Interviewer: A phenylalanine stands out from a strand of our target, the ribonuclease P protein component from Psychroflexus, at a site rich in lysine and arginine. The binder is a nanobody, numbered sequentially along its chain.

Target: MAKQTIYKTERLKSRKAIDRLFSQRQFNKAFPLKLQYEITTNTHHQFAVVVPKRLHKHAVDRNKIKRQIREAFRLQKHELQQKVHFNMMFIYTSPQQLQFEQIFKAVKRHISFLNQLKS

Starting nanobody: QVQLVETGGGLVQPGGSLKLSCAASGSVSYIRQIGWYRQAPGKQRELVATMYRGGMTMSEDSVKGRFTISRDNAKNTVYLQMNSLKPEDTAVYYCNADDERDIFADYWGQGTQVTVSS

The predicted pose of the binder on its target:
């Protein structure tokens, strides 16, 4: 239960950190998600989810996609086994509303990518 | 703008081999990650293998040990060597690339059919 709960401290809220992630060139792509990331000295991981308004004009649709990405990460975050902690930003890059299974697999591939990084 | 053209698909028997090519043209110097996806009839598109600018690769578990991704930087071409092919590898194979300047860039080729059947 605790391994799959998303705690408030795991939600990346800092505008400065989000802006920094957008400007950094550390990213990974696993369709339909792009992951911007940075290594931090924090004691825990933090993440944010972005669904661009220009790709999905209706807020209901964007919120559904955001919930799917958060759920996919919640179910798999325990598999992130690096000793360093990340700030992460998952960006939805498809103009289509894809099935949850595709989002789930993409998050899995991003976690595998992060686990292969050398600190 | 990046254009991707896949070649090398075809019909093979189980246990056979194919080598796919993805020729990239246009603004190719900004590609950081390029790789292969596949989509079987009635199934969702899935990652097969991807290669990063620094040479690191990742592959789907179901193809590890059988498929190898490689590149020829002089030709701006990425290859997928597929060995020990199985009927479940039957799919349209797509090349996919990014652009480091645009986090929303998502370039796809038109795909090449691979059919593994006896």
């Amino acid at each position: 239960m605790a391994k799959q709960t998303i705690y408030k401290t795991e939600r990346l809220k800092s505008r400065k950190a989000i802006d920094r992630l957008f400007s950094q060139r550390q990213f990974n792509k696993a369709f339909p998600l792009k992951l911007q990331y940075e290594i931090t000295t924090n004691t825990h991981h933090q993440f944010a989810v972005v669904v661009p308004k220009r790709l999905h004009k209706h807020a209901v649709d964007r919120n559904k996609i955001k919930r799917q990405i958060r759920e996919a990460f919640r179910l798999q975050k325990h598999e992130l086994q690096q000793k360093v902690h990340f700030n992460m930003m998952f960006i939805y890059t498809s103009p289509q509303q894809l099935q949850f299974e595709q989002i789930f697999k993409a998050v899995k591939r991003h976690i595998s990518f992060l686990n292969q990084l050398k600190s | 703008q990046v254009q991707l053209v896949e070649t090398g698909g075809g019909l093979v028997q189980p246990g056979g081999s194919l080598k796919l090519s993805c020729a990239a043209s246009g603004s190719v110097s900004y590609i950081r990650q390029i790789g292969w996806y596949r989509q079987a009839p009635g199934k969702q598109r899935e990652l097969v293998a991807t290669m990063y600018r620094g040479g690191m690769t990742m592959s789907e578990d179901s193809v590890k040990g059988r498929f190898t991704i490689s590149r020829d930087n002089a030709k701006n071409t990425v290859y997928l060597q597929m060995n020990s092919l199985k009927p479940e590898d039957t799919a349209v194979y797509y090349c996919n690339a990014d652009d480091e300047r645009d986090i929303f860039a998502d370039y796809w080729g038109q795909g090449t059919q691979v059919t593994v059947s006896s």

How do the two meet?

Designer: Every structure and effect on binding here comes from computation, with nothing measured. That ring is target Phe27, flanked by the nanobody's Arg32, Asp98 and Glu100. CDR2 covers target Phe113, CDR3 reaches toward Phe22 and Ile91, and the framework meets Phe31 and Arg109. This design is our first parent, the best so far, against which mutations are compared.

Interviewer: What does D102Q do?

Designer: It is predicted to be harmless, with no real gain, so the parent stays. Asp102 in CDR3 only grazes target Lys34, as does glutamine. The negative charge seems dispensable here.

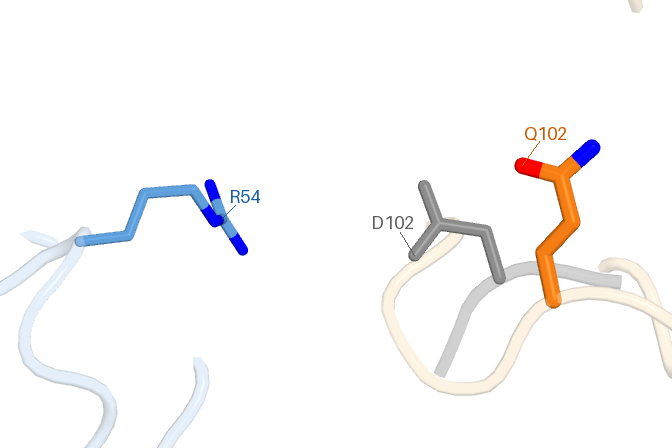
D102Q near target Arg54, with the old side chain gray, the new one orange and target residues blue. Throughout, dashed lines are the polar contacts of just the one model drawn; a bond that most other predictions lack is treated as absent in the text.

Interviewer: And M56V+A105Y?

Designer: That variant is a far poorer predicted binder. In the parent, Met56 in CDR2 rests on target Phe113, while Ala105 in CDR3 skims target Lys29 and Lys34. The variant has no reliable placement. Valine may fall short or tyrosine may crowd the loop, but the pair doesn't tell us which.

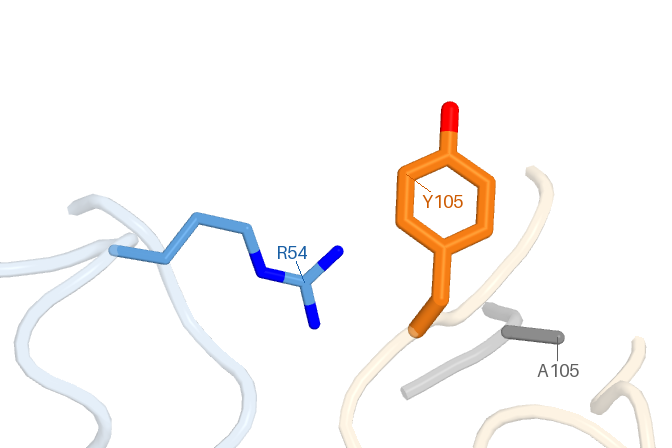
The A105Y mutation, with target Arg54.

Interviewer: What about R32V+Y52V?

Designer: Together they are predicted to be very harmful. Arg32 in CDR1 lies against target Phe27, and Tyr52 in CDR2 touches target Phe113 and hydrogen-bonds to Asn28. With valines, the complex becomes uncertain. Both replacements give up reach, though neither can be blamed individually.

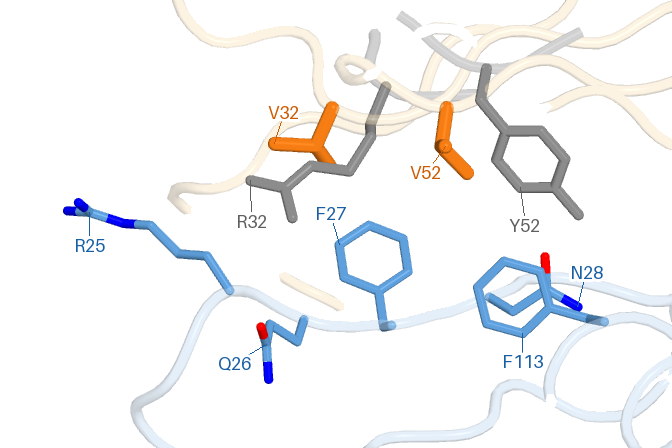
R32V+Y52V, with target Arg25, Gln26, Phe27, Asn28 and Phe113.

Interviewer: How does F104Q fare?

Designer: It gives a poorer predicted binder. Phe104 in CDR3 nestles among target Pro52, Arg54 and Ile91. Glutamine trades that packing for a hydrogen bond to Arg54, and the neighboring Ile103 loses target Phe22. Even a new salt bridge from binder Asp61 to target Lys108 doesn't compensate, which suggests this patch prefers a broad, nonpolar side chain.

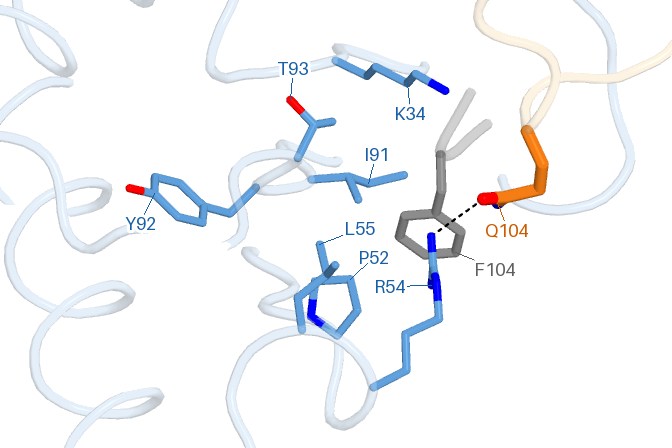
F104Q among target residues including Pro52, Arg54 and Ile91.

Interviewer: What happens with Q33S?

Designer: The prediction is that it's harmful. Gln33 in CDR1 lies along target Lys29 and hydrogen-bonds to its backbone. The serine variant can't be placed with confidence. Serine is also polar, but probably too short to make the same bond.

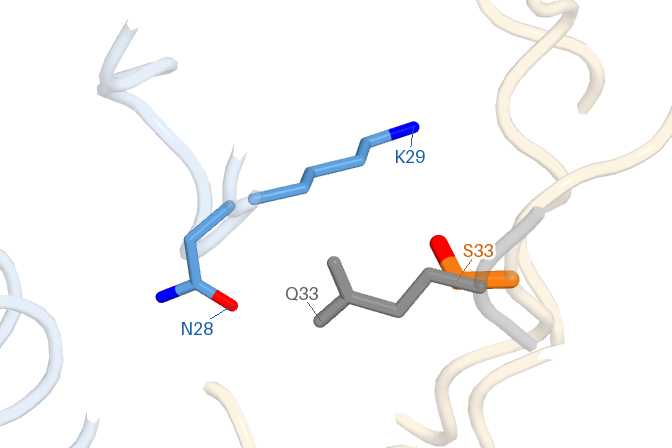
Q33S beside target Asn28 and Lys29.

Interviewer: And R32Y?

Designer: Alone, it is predicted to be severely harmful. Arginine's contact with target Phe27 gives way to an unresolved binding mode. Although aromatic rings can stack, tyrosine apparently cannot replace a flexible chain ending in a flat, positive group, which is well suited to meeting a ring.

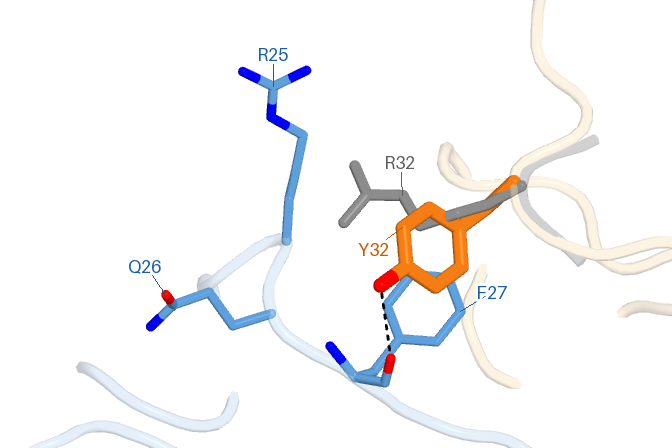
R32Y near target Arg25, Gln26 and Phe27.

Interviewer: What comes of R32Q+Q33K?

Designer: A much poorer predicted binder, with no dependable pose. The pair alters the CDR1 residues that meet target Phe27 and the Lys29 backbone. It moves a positive charge along by one position, where it might be repelled by Lys29, but the two effects can't be separated.

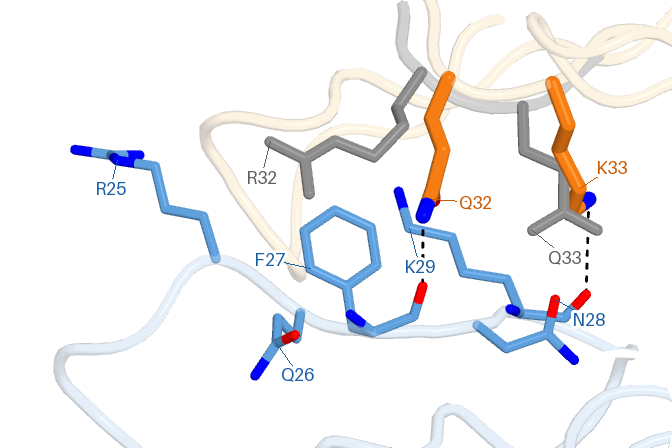
R32Q+Q33K along the target stretch from Arg25 to Lys29.

Interviewer: How about D102Y?

Designer: It is predicted to be harmful. Tyrosine, like aspartate, only brushes target Lys34. Elsewhere, binder Asp106 loses its salt bridge to target Lys29, while Asp98 gains contact with that lysine and Asp61 pairs with target Lys108. Since glutamine is tolerated, I suspect the bulky ring disturbs CDR3, rather than the lost charge mattering.

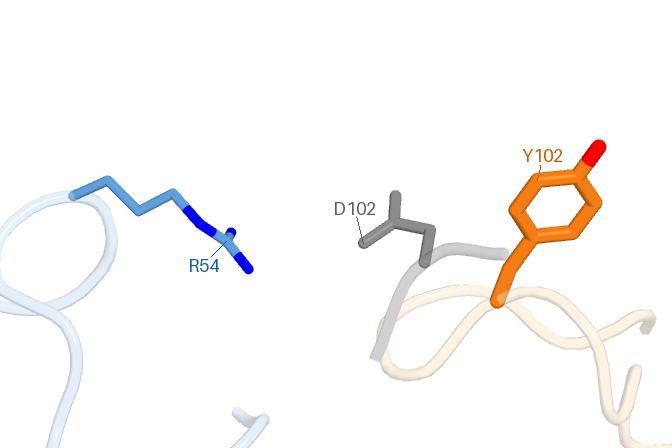
D102Y, with target Arg54.

Interviewer: What does E100T change?

Designer: Very little: it is predicted to be harmless, and the parent is retained. Glu100 in CDR3 touches target Phe27, and threonine does too. That contact seems to need neither a long side chain nor a charge.

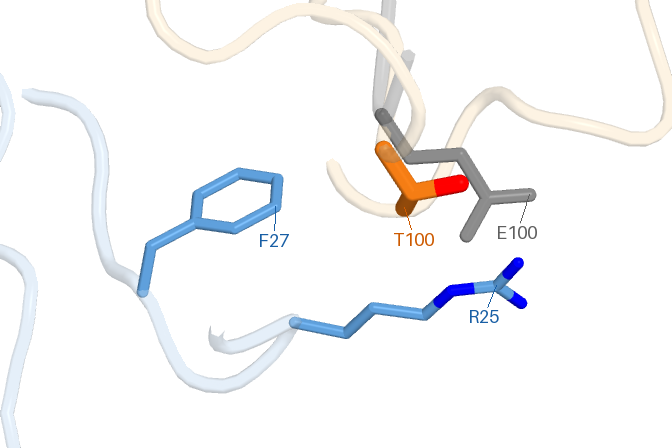
E100T beside target Arg25 and Phe27.

Interviewer: And D98E?

Designer: That makes a far poorer predicted binder. Asp98 in CDR3 sits against target Phe27, whereas the glutamate variant has no trustworthy arrangement. The charge is unchanged and only a methylene is added, so the fit here is probably tight.

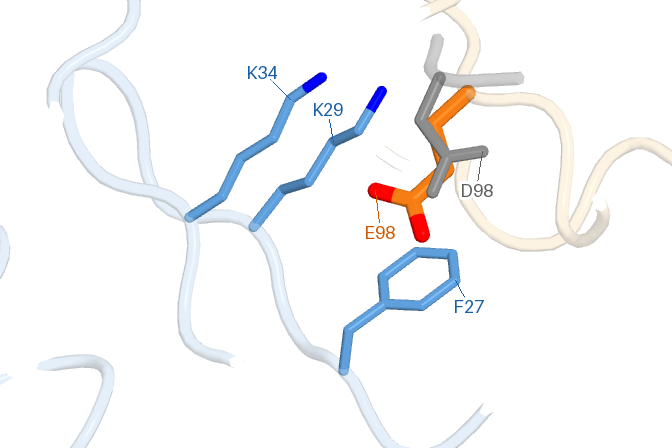
D98E among target Phe27, Lys29 and Lys34.

Interviewer: What about Y52R?

Designer: It is predicted to be helpful, and the variant becomes the parent. Tyrosine meets target Asn28 and Phe113. Arginine keeps Phe113, adds contact with Phe27 and hydrogen-bonds to the Phe27 backbone. Its length and hydrogen-bond donors plausibly let it link both aromatic sites, even on a positively charged target.

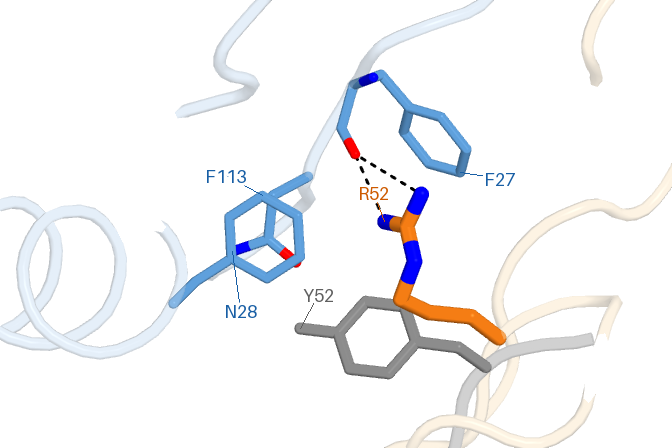
Y52R, with target Phe27, Asn28 and Phe113.

Interviewer: What does M58Y do on top of that?

Designer: It yields a better predicted binder and is carried forward with Arg52. Met58 in CDR2 touches target Arg109 and Phe113, while tyrosine meets only Arg109. Binder Met56 also loses Phe113, and Glu60 loses its salt bridge to Arg109. A favorable meeting of ring and arginine could outweigh those losses, but the contacts alone don't explain the gain.

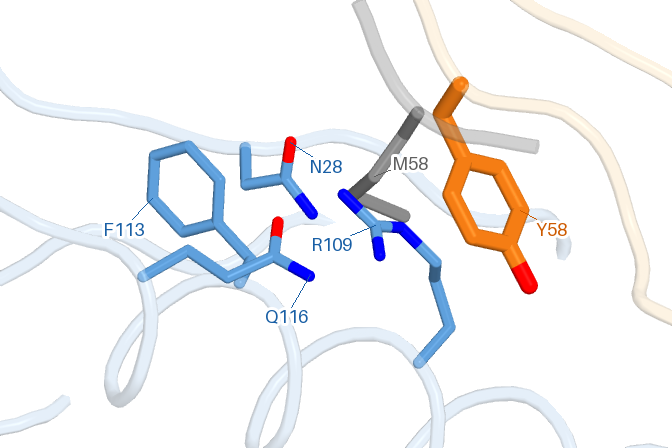
M58Y, with target Asn28, Arg109, Phe113 and Gln116.

Interviewer: How does D98E+I103Y turn out?

Designer: It is predicted to be very harmful, and the binding mode is uncertain. In this parent, Asp98 touches target Lys29. Ile103 fits against target Phe22, Gln36 and Ile91, with its backbone bonded to Lys34. D98E is already damaging alone in the starting design, so we learn little about tyrosine at 103.

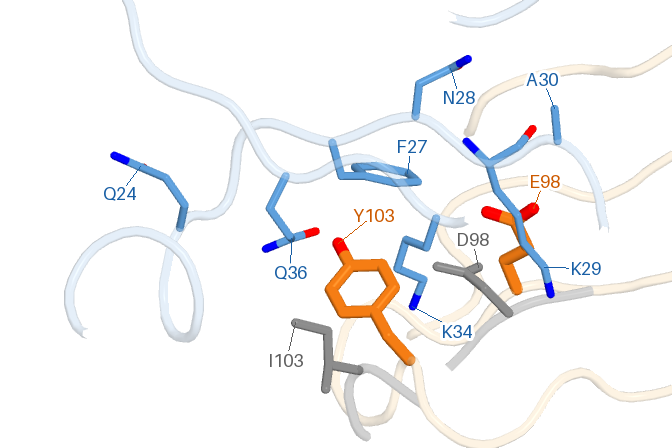
D98E+I103Y laid onto the parent's pose, with target residues including Phe27, Lys29, Lys34 and Gln36.

Interviewer: And Y58I?

Designer: The result is a much poorer predicted binder. Isoleucine touches target Arg109 and Phe113, and the lost contacts of binder Met56 and Glu60 return. However, binder Gln33 and Arg52 both come away from target Phe27. Isoleucine branches near the backbone, unlike methionine or tyrosine, and may shift the nanobody at Phe27's expense.

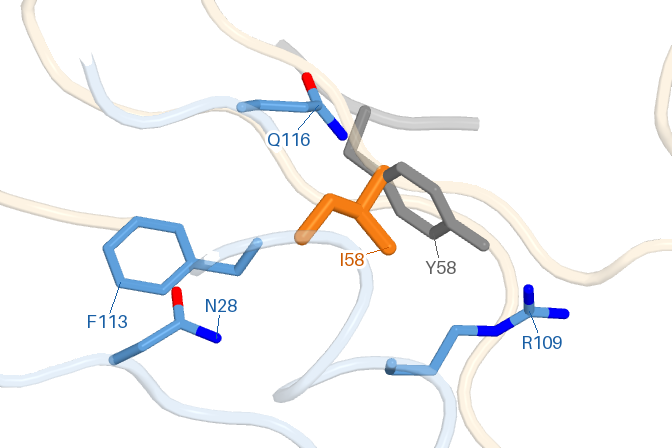
Y58I, with target Asn28, Arg109, Phe113 and Gln116.

Interviewer: What happens with R32L?

Designer: It is predicted to be strongly harmful. Arg32 touches target Phe27 but also sits near the like charge of Lys34. Leucine removes that charge, yet leaves no convincing pose. Taken with the tyrosine result, this suggests that arginine offers something a hydrophobic contact can't supply.

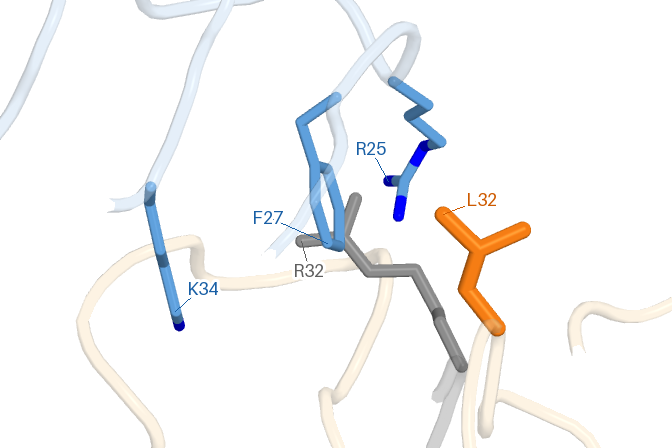
R32L near target Arg25, Phe27 and Lys34.

Interviewer: What about R52S+N96D?

Designer: That pair gives a far poorer predicted binder. Arg52 contacts target Phe27 and Phe113 and hydrogen-bonds to Asn28 and the Phe27 backbone, while serine holds no lasting contact. In CDR3, Asn96 only grazes target Lys29, and aspartate forms a salt bridge with it. Binder Gln33 also loses its packing against Phe27 and Lys29. Losing arginine is a plausible cause, though neither mutation is isolated.

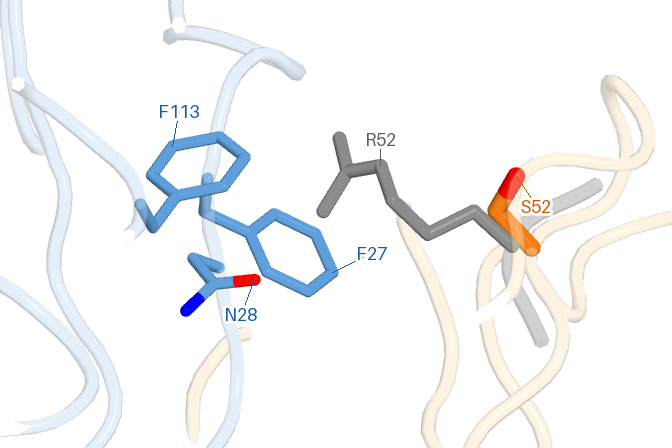
The R52S mutation, with target Phe27, Asn28 and Phe113.

Interviewer: And G54D+D99N?

Designer: The combination is predicted to be helpful and becomes the parent. Binder position 54, in CDR2, makes no sustained target contact as glycine or aspartate, and position 99, in CDR3, just skims target Lys34 either way. The differences lie elsewhere. Binder Met56 regains target Phe113, Phe104 reaches Phe22, and Asp106 hydrogen-bonds to Thr93, while Arg52 and Ala97 lose hydrogen bonds to target Asn28 and Lys29, respectively. The loops may settle differently, but neither mutation can take the credit alone.

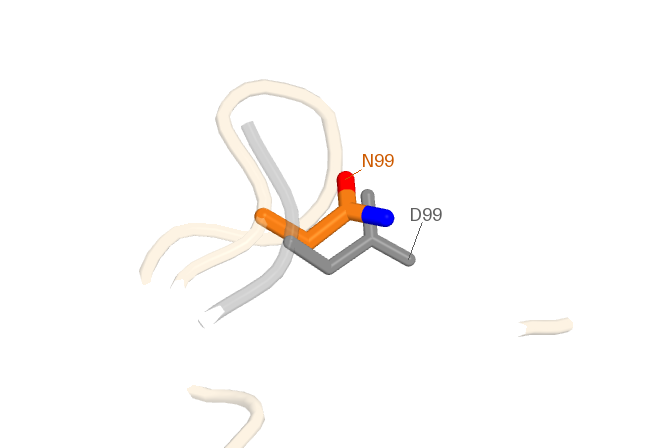
The D99N mutation, with no target residue close enough to be drawn.

Interviewer: Which design comes out best overall?

Designer: The one from that round, carrying Y52R+G54D+M58Y+D99N. It is a far better predicted binder than the start, with a confidently modelled interface.

Final nanobody: QVQLVETGGGLVQPGGSLKLSCAASGSVSYIRQIGWYRQAPGKQRELVATMRRDGMTYSEDSVKGRFTISRDNAKNTVYLQMNSLKPEDTAVYYCNADNERDIFADYWGQGTQVTVSS

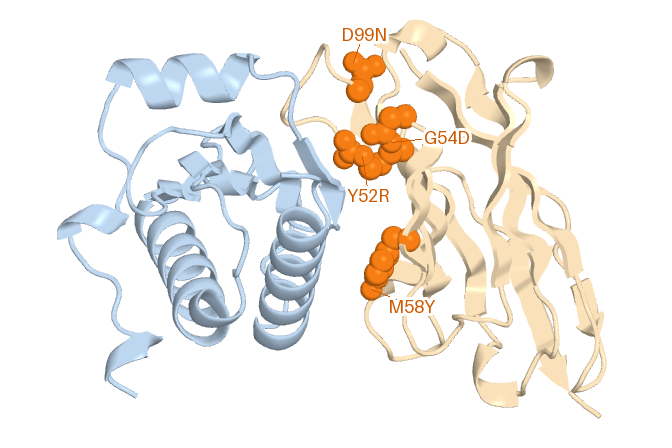
The final complex, with the target pale blue, the nanobody pale orange and side chains that differ from the start as orange spheres.

Interviewer: So what does this target want from a binder?

Designer: The predictions favor surrounding target Phe27 with arginines at binder positions 32 and 52, a glutamine at 33 that reaches the target's Lys29 backbone, and a short aspartate at 98. They favor tyrosine at 58 against target Arg109, and phenylalanine at 104 on the patch formed by target Phe22, Pro52 and Ile91.

The final model also places binder Met56 on target Phe113, Ile103 beside Phe22, and the framework's Tyr37 and Trp108 on Phe31. Binder Asp98, Asp102 and Asp106 pair with target Lys34, Arg54 and Lys29, respectively. Asp54 and Asn99 are favored as a pair, while Thr100 and Gln102 are each tolerated in the starting design.

The predictions argue against replacing Arg32, shortening Gln33, lengthening Asp98, or putting isoleucine at 58, tyrosine at 102 or glutamine at 104. An extra salt bridge is no assurance of better predicted binding when the packing around the target's phenylalanines is lost.